How does a nanobody grip a surface where oily side chains sit among charged ones? This site on a DUF5678 domain-containing protein mixes helices, strands and loops, and a binder has to cover their hydrophobic groups without leaving charges unpaired. Every structure and change in binding here comes from computation, not measurement.

Target: MALASIKLPQETLNDLGQMANSVGANPSELADKAIRQYLRREAEKKIAREEAVFQTQHGELLERYNSQFIAMHQGQVVDHDQDELALYLRIRKQYPSIGILIKQVTSEPEIVWHVHSPRMEND

Starting nanobody: QLQLVESGGGLVQAGGSLRLSCTASGSLYFMGWFRQGPGKEREFVASIFPSSGNIYYVDSVKGRFTISRDNAKNTLYLQMNSLKSEDTAVYYCAADNSFYYNSEIHWGKGTRVTVSS

Computed backbone of the complex, before any changes:
Amino acid sequence: MALASIKLPQETLNDLGQMANSVGANPSELADKAIRQYLRREAEKKIAREEAVFQTQHGELLERYNSQFIAMHQGQVVDHDQDELALYLRIRKQYPSIGILIKQVTSEPEIVWHVHSPRMEND
Amino acid sequence: QLQLVESGGGLVQAGGSLRLSCTASGSLYFMGWFRQGPGKEREFVASIFPSSGNIYYVDSVKGRFTISRDNAKNTLYLQMNSLKSEDTAVYYCAADNSFYYNSEIHWGKGTRVTVSS
Repeated sequence: MALASIKLPQETLNDLGQMANSVGANPSELADKAIRQYLRREAEKKIAREEAVFQTQHGELLERYNSQFIAMHQGQVVDHDQDELALYLRIRKQYPSIGILIKQVTSEPEIVWHVHSPRMEND
Repeated sequence: QLQLVESGGGLVQAGGSLRLSCTASGSLYFMGWFRQGPGKEREFVASIFPSSGNIYYVDSVKGRFTISRDNAKNTLYLQMNSLKSEDTAVYYCAADNSFYYNSEIHWGKGTRVTVSS
């Protein structure tokens, strides 16, 4: 029972078909693209929440994990290692489809990338 | 969404050098090179974690290969020096923009490197 097929409401299927016709696209490819975009956005939201928890708990995390890399999931440290590659590979193996924040715990809460004024991007 | 385009492969004599490049767009957590020799599984060669700046190499290429990134061009490089016949493989650029749901390591098409004796 892997998700080999999914039933959608007829209204949704009609709207998908109309959009596909208007842009000259295959409806299945359009749906796949839309679902992948949604899943990406949800993972980005999850990572943002994990980052917020990291910032809030930074003092406590520094006391426990100074200079280590930690992996955060659902607001909890689920793994850590001095070696970022080792941690990354373990996390990718253990959580193959879930966004997990991996971050080094240093005396500064994060390495600041100086982002100049926001830009509107066209992808 | 993530587009990876490799270039720079070719035929080179042992002891020679090649530079591979890979253009990737977007914000990336992991970037790397893997290779697949004849009859072998794909194996790790080198990686960079853009956020931390950490760089890793498989032991067999340490001191000979250098991975680097040009942030302005969103281009990953692999400088391969002192090439050996054992380095003959198809080299793949790999990237992972995060541990996103249903996100896998994205692979390029590969570029062939052949090292002759």

Numbering is sequential along each chain, not by antibody convention. Initially, binder Y29, F30, F44, F49 and Y56 gather around the target's helical L85 and Y88. Binder Y29, S52, N54 and Y56 hydrogen-bond to target E84, and binder D96 pairs with target R92. Each mutant alters the baseline, the best binder so far.

## Position 30

What does F to W at position 30 do?

Result: The mutant scores below the baseline. Binder F30 rests against target Y88, whereas the tryptophan version cannot be placed reliably. The larger ring may not fit.

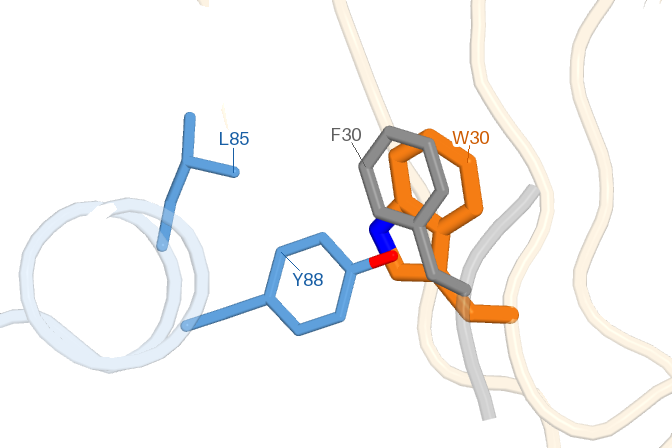
F to W at position 30, with the old side chain gray, the new one orange, and target L85 and Y88 blue. Each close-up shows one of several predicted models, with close polar atoms joined by dashes; some don't hold up in repeat predictions, and the text doesn't count them.

## Positions 29 and 49

What about Y to R at position 29 with F to K at position 49?

Result: Predicted affinity is far lower, and the binding mode is uncertain. Both original rings cover target Y88, with binder Y29 also reaching target I102 and binder F49 reaching target L85. Flexible cations probably replace that packing poorly, despite nearby target E84.

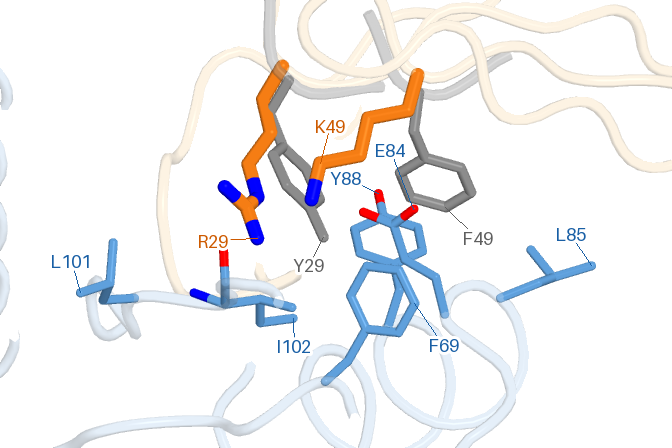
Y to R at position 29 and F to K at position 49, overlaid on the earlier pose by target E84, L85 and Y88.

## Position 101

Does Y to D at position 101 matter?

Result: Predicted affinity hardly moves, and the baseline stays. Binder Y101 only skims target L39, A43 and a loop, while aspartate grazes target R40, so little seems at stake.

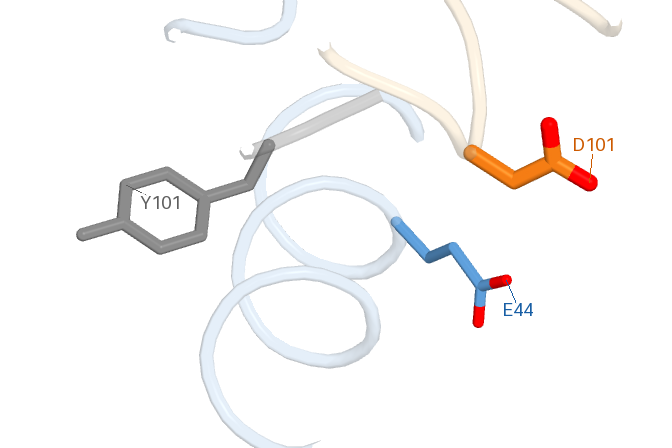
Y to D at position 101 near target E44, with the old binder overlaid on the new pose.

## Positions 47 and 99

How do S to V at position 47 and F to L at position 99 fare?

Result: They score about level and are not kept. Binder V47 meets target L85 more fully than serine does, but leucine gives up binder F99's contacts with target Y88, I91, R92, I100 and I102. The binder shifts, its Y29 disengaging and its Y56 gaining a hydrogen bond to target E84. Gains may offset losses.

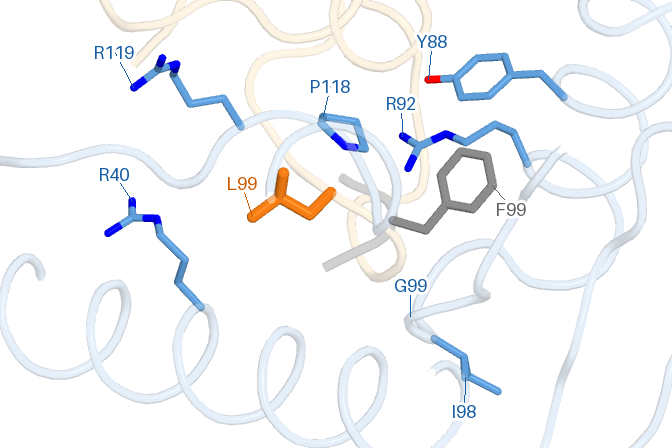
F to L at position 99, with target R40, Y88 and R92.

## Positions 52 and 97

What follows from S to Y at position 52 with N to Q at position 97?

Result: The pair underperforms in silico and gives no dependable complex. Binder S52 hydrogen-bonds to target E84, while binder N97 has no lasting partner. Crowding by tyrosine is a plausible cause, though neither mutation is tested alone.

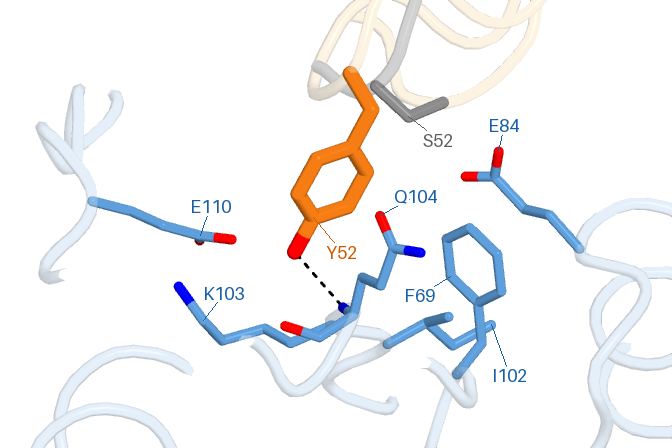
S to Y at position 52, with target F69 and E84.

## Position 98

What happens with S to I at position 98?

Result: This mutant scores above the baseline and replaces it. Where serine makes no regular contact, isoleucine nestles against target Y88, I91, R92 and I100, and its backbone hydrogen-bonds to that of I100. Binder F99 moves to target I47 and L101. The gain likely comes from covering hydrophobic surface while pairing backbones.

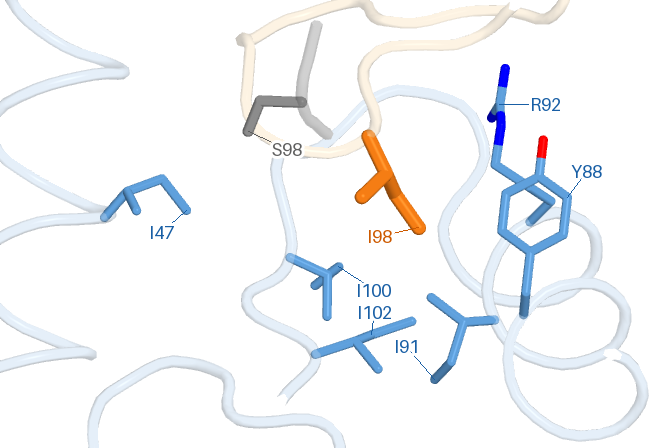
S to I at position 98, with target Y88, I91, R92 and I100.

## Positions 49 and 100

How does F to L at position 49 combine with Y to D at position 100?

Result: The combination is expected to hurt greatly, and no convincing pose emerges. In the baseline, binder F49 spans target E84, L85 and Y88, and binder Y100 leans on target R40. Leucine may cover the helix less well, though the new charge could also contribute.

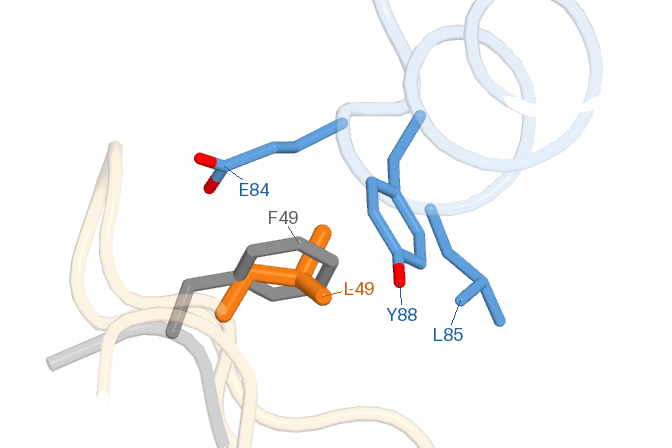
F to L at position 49, overlaid on the earlier pose by target E84, L85 and Y88.

## Positions 29 and 54

What about Y to N at position 29 with N to D at position 54?

Result: The mutant scores far below the baseline and lacks a reliable placement. Both original residues hydrogen-bond to target E84. Aspartate may repel that carboxylate, and asparagine probably cannot match the tyrosine's reach to target Y88 and I102.

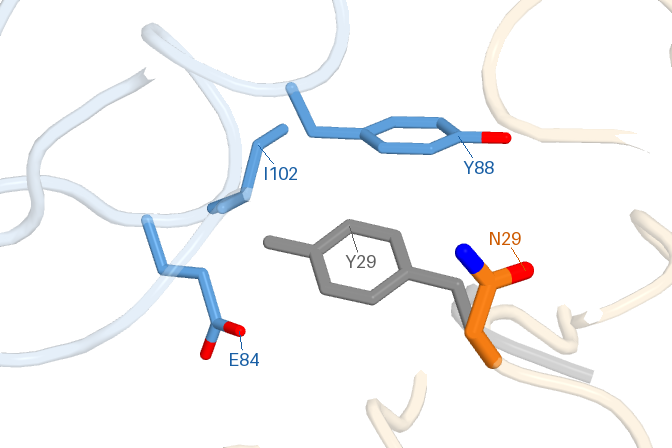
Y to N at position 29, with target E84, Y88 and I102.

## Positions 30 and 99

What do F to I at position 30 and F to M at position 99 change?

Result: Predicted affinity is about the same, so neither is kept. Binder I30 still meets target Y88, and binder M99 still meets target I47 and L101. Neither contact appears to need a ring.

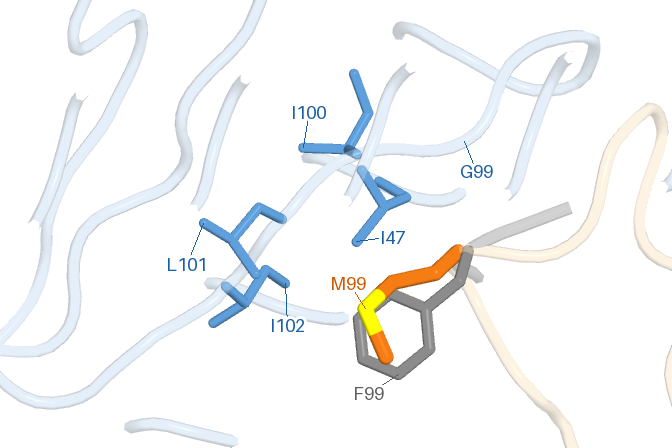
F to M at position 99, with target I47 and L101.

## Positions 99 and 104

How do F to S at position 99 and E to G at position 104 compare?

Result: The pair outperforms the baseline in silico and is carried forward. Serine keeps contact with target I47 but not L101, and glycine, like glutamate, only brushes target R92. Binder N102 and S103 lose hydrogen bonds, while binder Y101 settles against target R40. These contacts do not clearly explain the gain.

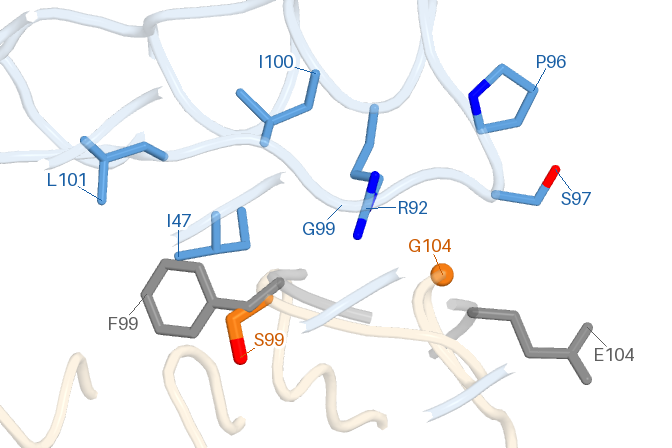
F to S at position 99 and E to G at position 104, with target I47, R92 and P96.

## Positions 98 and 104

What comes of I to W at position 98 with G to I at position 104?

Result: Predicted affinity is much lower. Binder W98 lies against target I47, abandoning isoleucine's contacts with target Y88 and I102 and its backbone bond to target I100. Binder I104 adds packing with target R92 and P96, apparently without compensating. Tryptophan may be too bulky here.

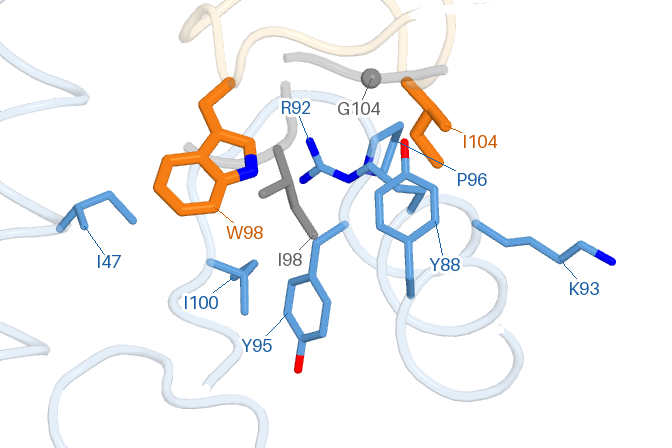
I to W at position 98 and G to I at position 104, with target I47, Y88, R92 and P96.

## Positions 96 and 101

And D to L at position 96 with Y to I at position 101?

Result: The mutant underperforms severely in silico, with no trustworthy pose. Leucine cannot reproduce binder D96's salt bridge to target R92 or hydrogen bond to target Y88. Binder Y101 by now lies along target R36, L39 and R40, so either loss could matter.

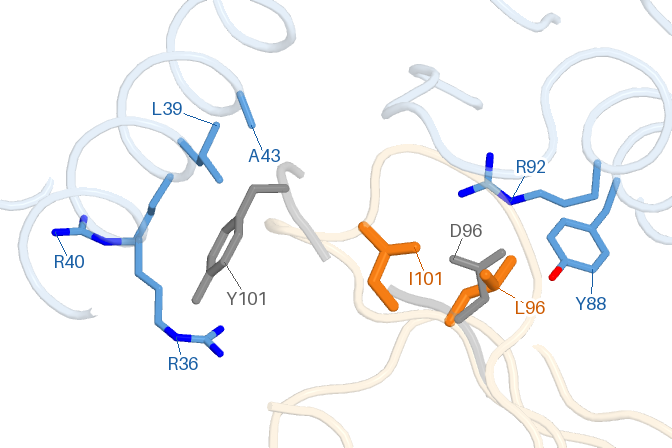
D to L at position 96 and Y to I at position 101, overlaid on the earlier pose by target R40, Y88 and R92.

## Positions 56 and 98

What is the effect of Y to Q at position 56 with I to F at position 98?

Result: It scores far below the baseline. Binder Q56 stays on target L85 but switches its hydrogen bond from target E84's backbone to D83. Binder F98 merely grazes target G99 and I100, losing isoleucine's packing and backbone bond, which again suggests that rings fit poorly here.

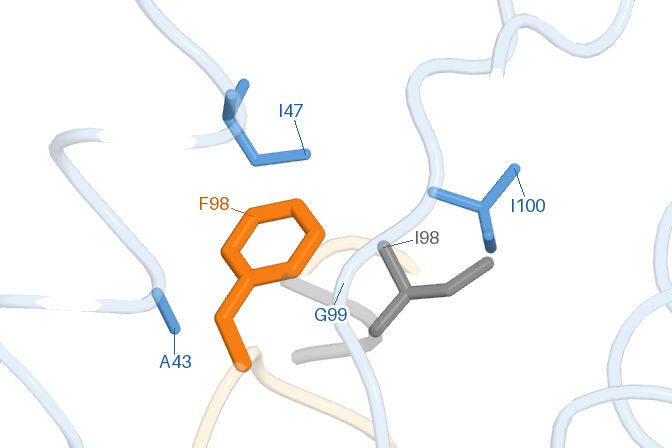
I to F at position 98 near target G99 and I100, with the old binder overlaid on the new pose.

## Position 52

What does S to G at position 52 do?

Result: This mutation is expected to hurt badly. Binder S52 touches target F69 and hydrogen-bonds to target E84, and glycine does neither. The small hydroxyl side chain seems important, although added flexibility may also cost something.

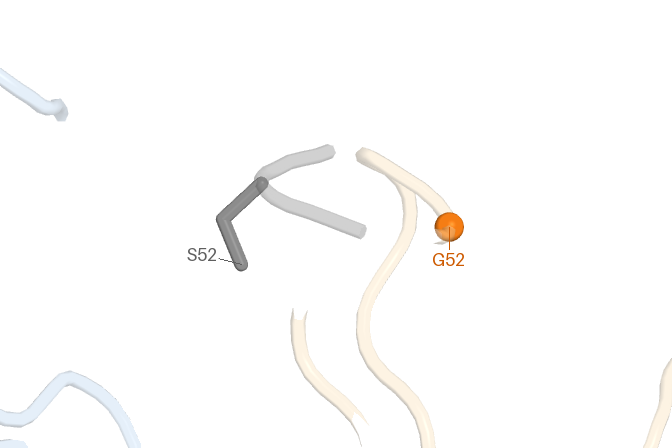
S to G at position 52, with the old binder overlaid on the new pose and no target residue close enough to draw.

## Positions 99 and 100

How do S to G at position 99 and Y to G at position 100 fare?

Result: Predicted affinity is higher, making this the baseline. Packing against target I47 and R40 gives way to glancing contacts around target A43, but binder I98 gains a backbone hydrogen bond to target R92. Together the glycines may let the loop settle more closely.

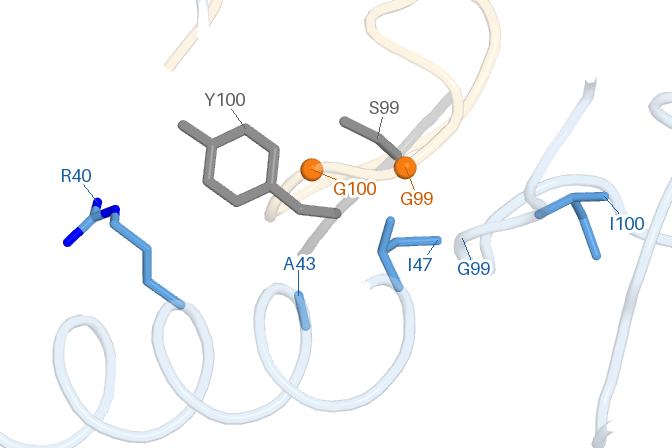
S to G at position 99 and Y to G at position 100, with target R40, A43 and I47.

## Position 54

What does N to G at position 54 do?

Result: The mutant scores about level and is not kept. Binder N54's hydrogen bond to target E84 disappears, so it looks dispensable, perhaps because other donors remain.

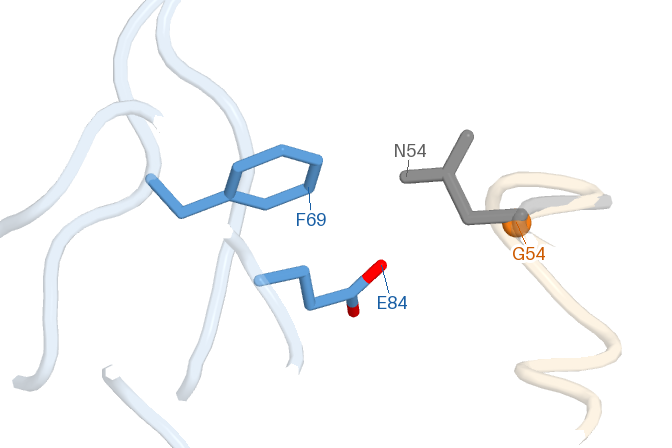
N to G at position 54, with target F69 and E84.

## What the target wants

The best design scores far above the start and has a confidently predicted interface. It carries S to I at position 98, F to G at position 99, Y to G at position 100 and E to G at position 104.

Final nanobody: QLQLVESGGGLVQAGGSLRLSCTASGSLYFMGWFRQGPGKEREFVASIFPSSGNIYYVDSVKGRFTISRDNAKNTLYLQMNSLKSEDTAVYYCAADNIGGYNSGIHWGKGTRVTVSS

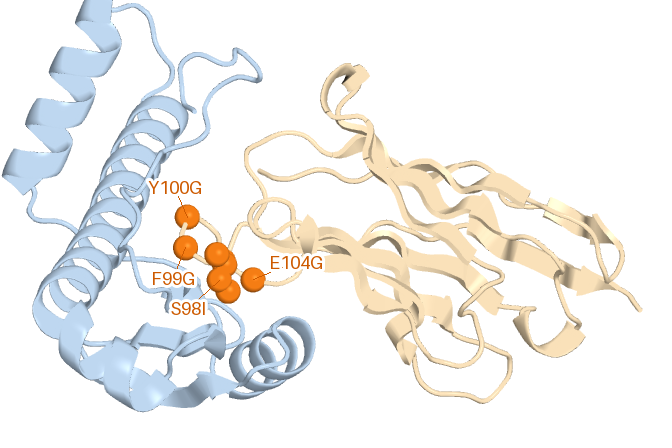
The final complex, target pale blue and binder pale orange, with side chains that differ from the start as orange spheres.

The predictions favor hydrophobic cover over target L85 and Y88, supplied by binder Y29, F44, F49 and Y56, with phenylalanine or isoleucine at position 30. They also favor polar partners for the flanking charges: binder S52 for target E84, and binder D96 for target R92. Binder I98 offers a branched aliphatic side chain and backbone pairing with target I100. Small residues suit binder positions 99, 100 and 104, although that evidence comes from paired mutations.

The predictions disfavor tryptophan at binder position 30 and glycine at 52. Less certainly, because they appear only in pairs, they also argue against rings at 52 or 98, replacing the rings at 29 or 49, aspartate at 54, and losing the carboxylate at 96.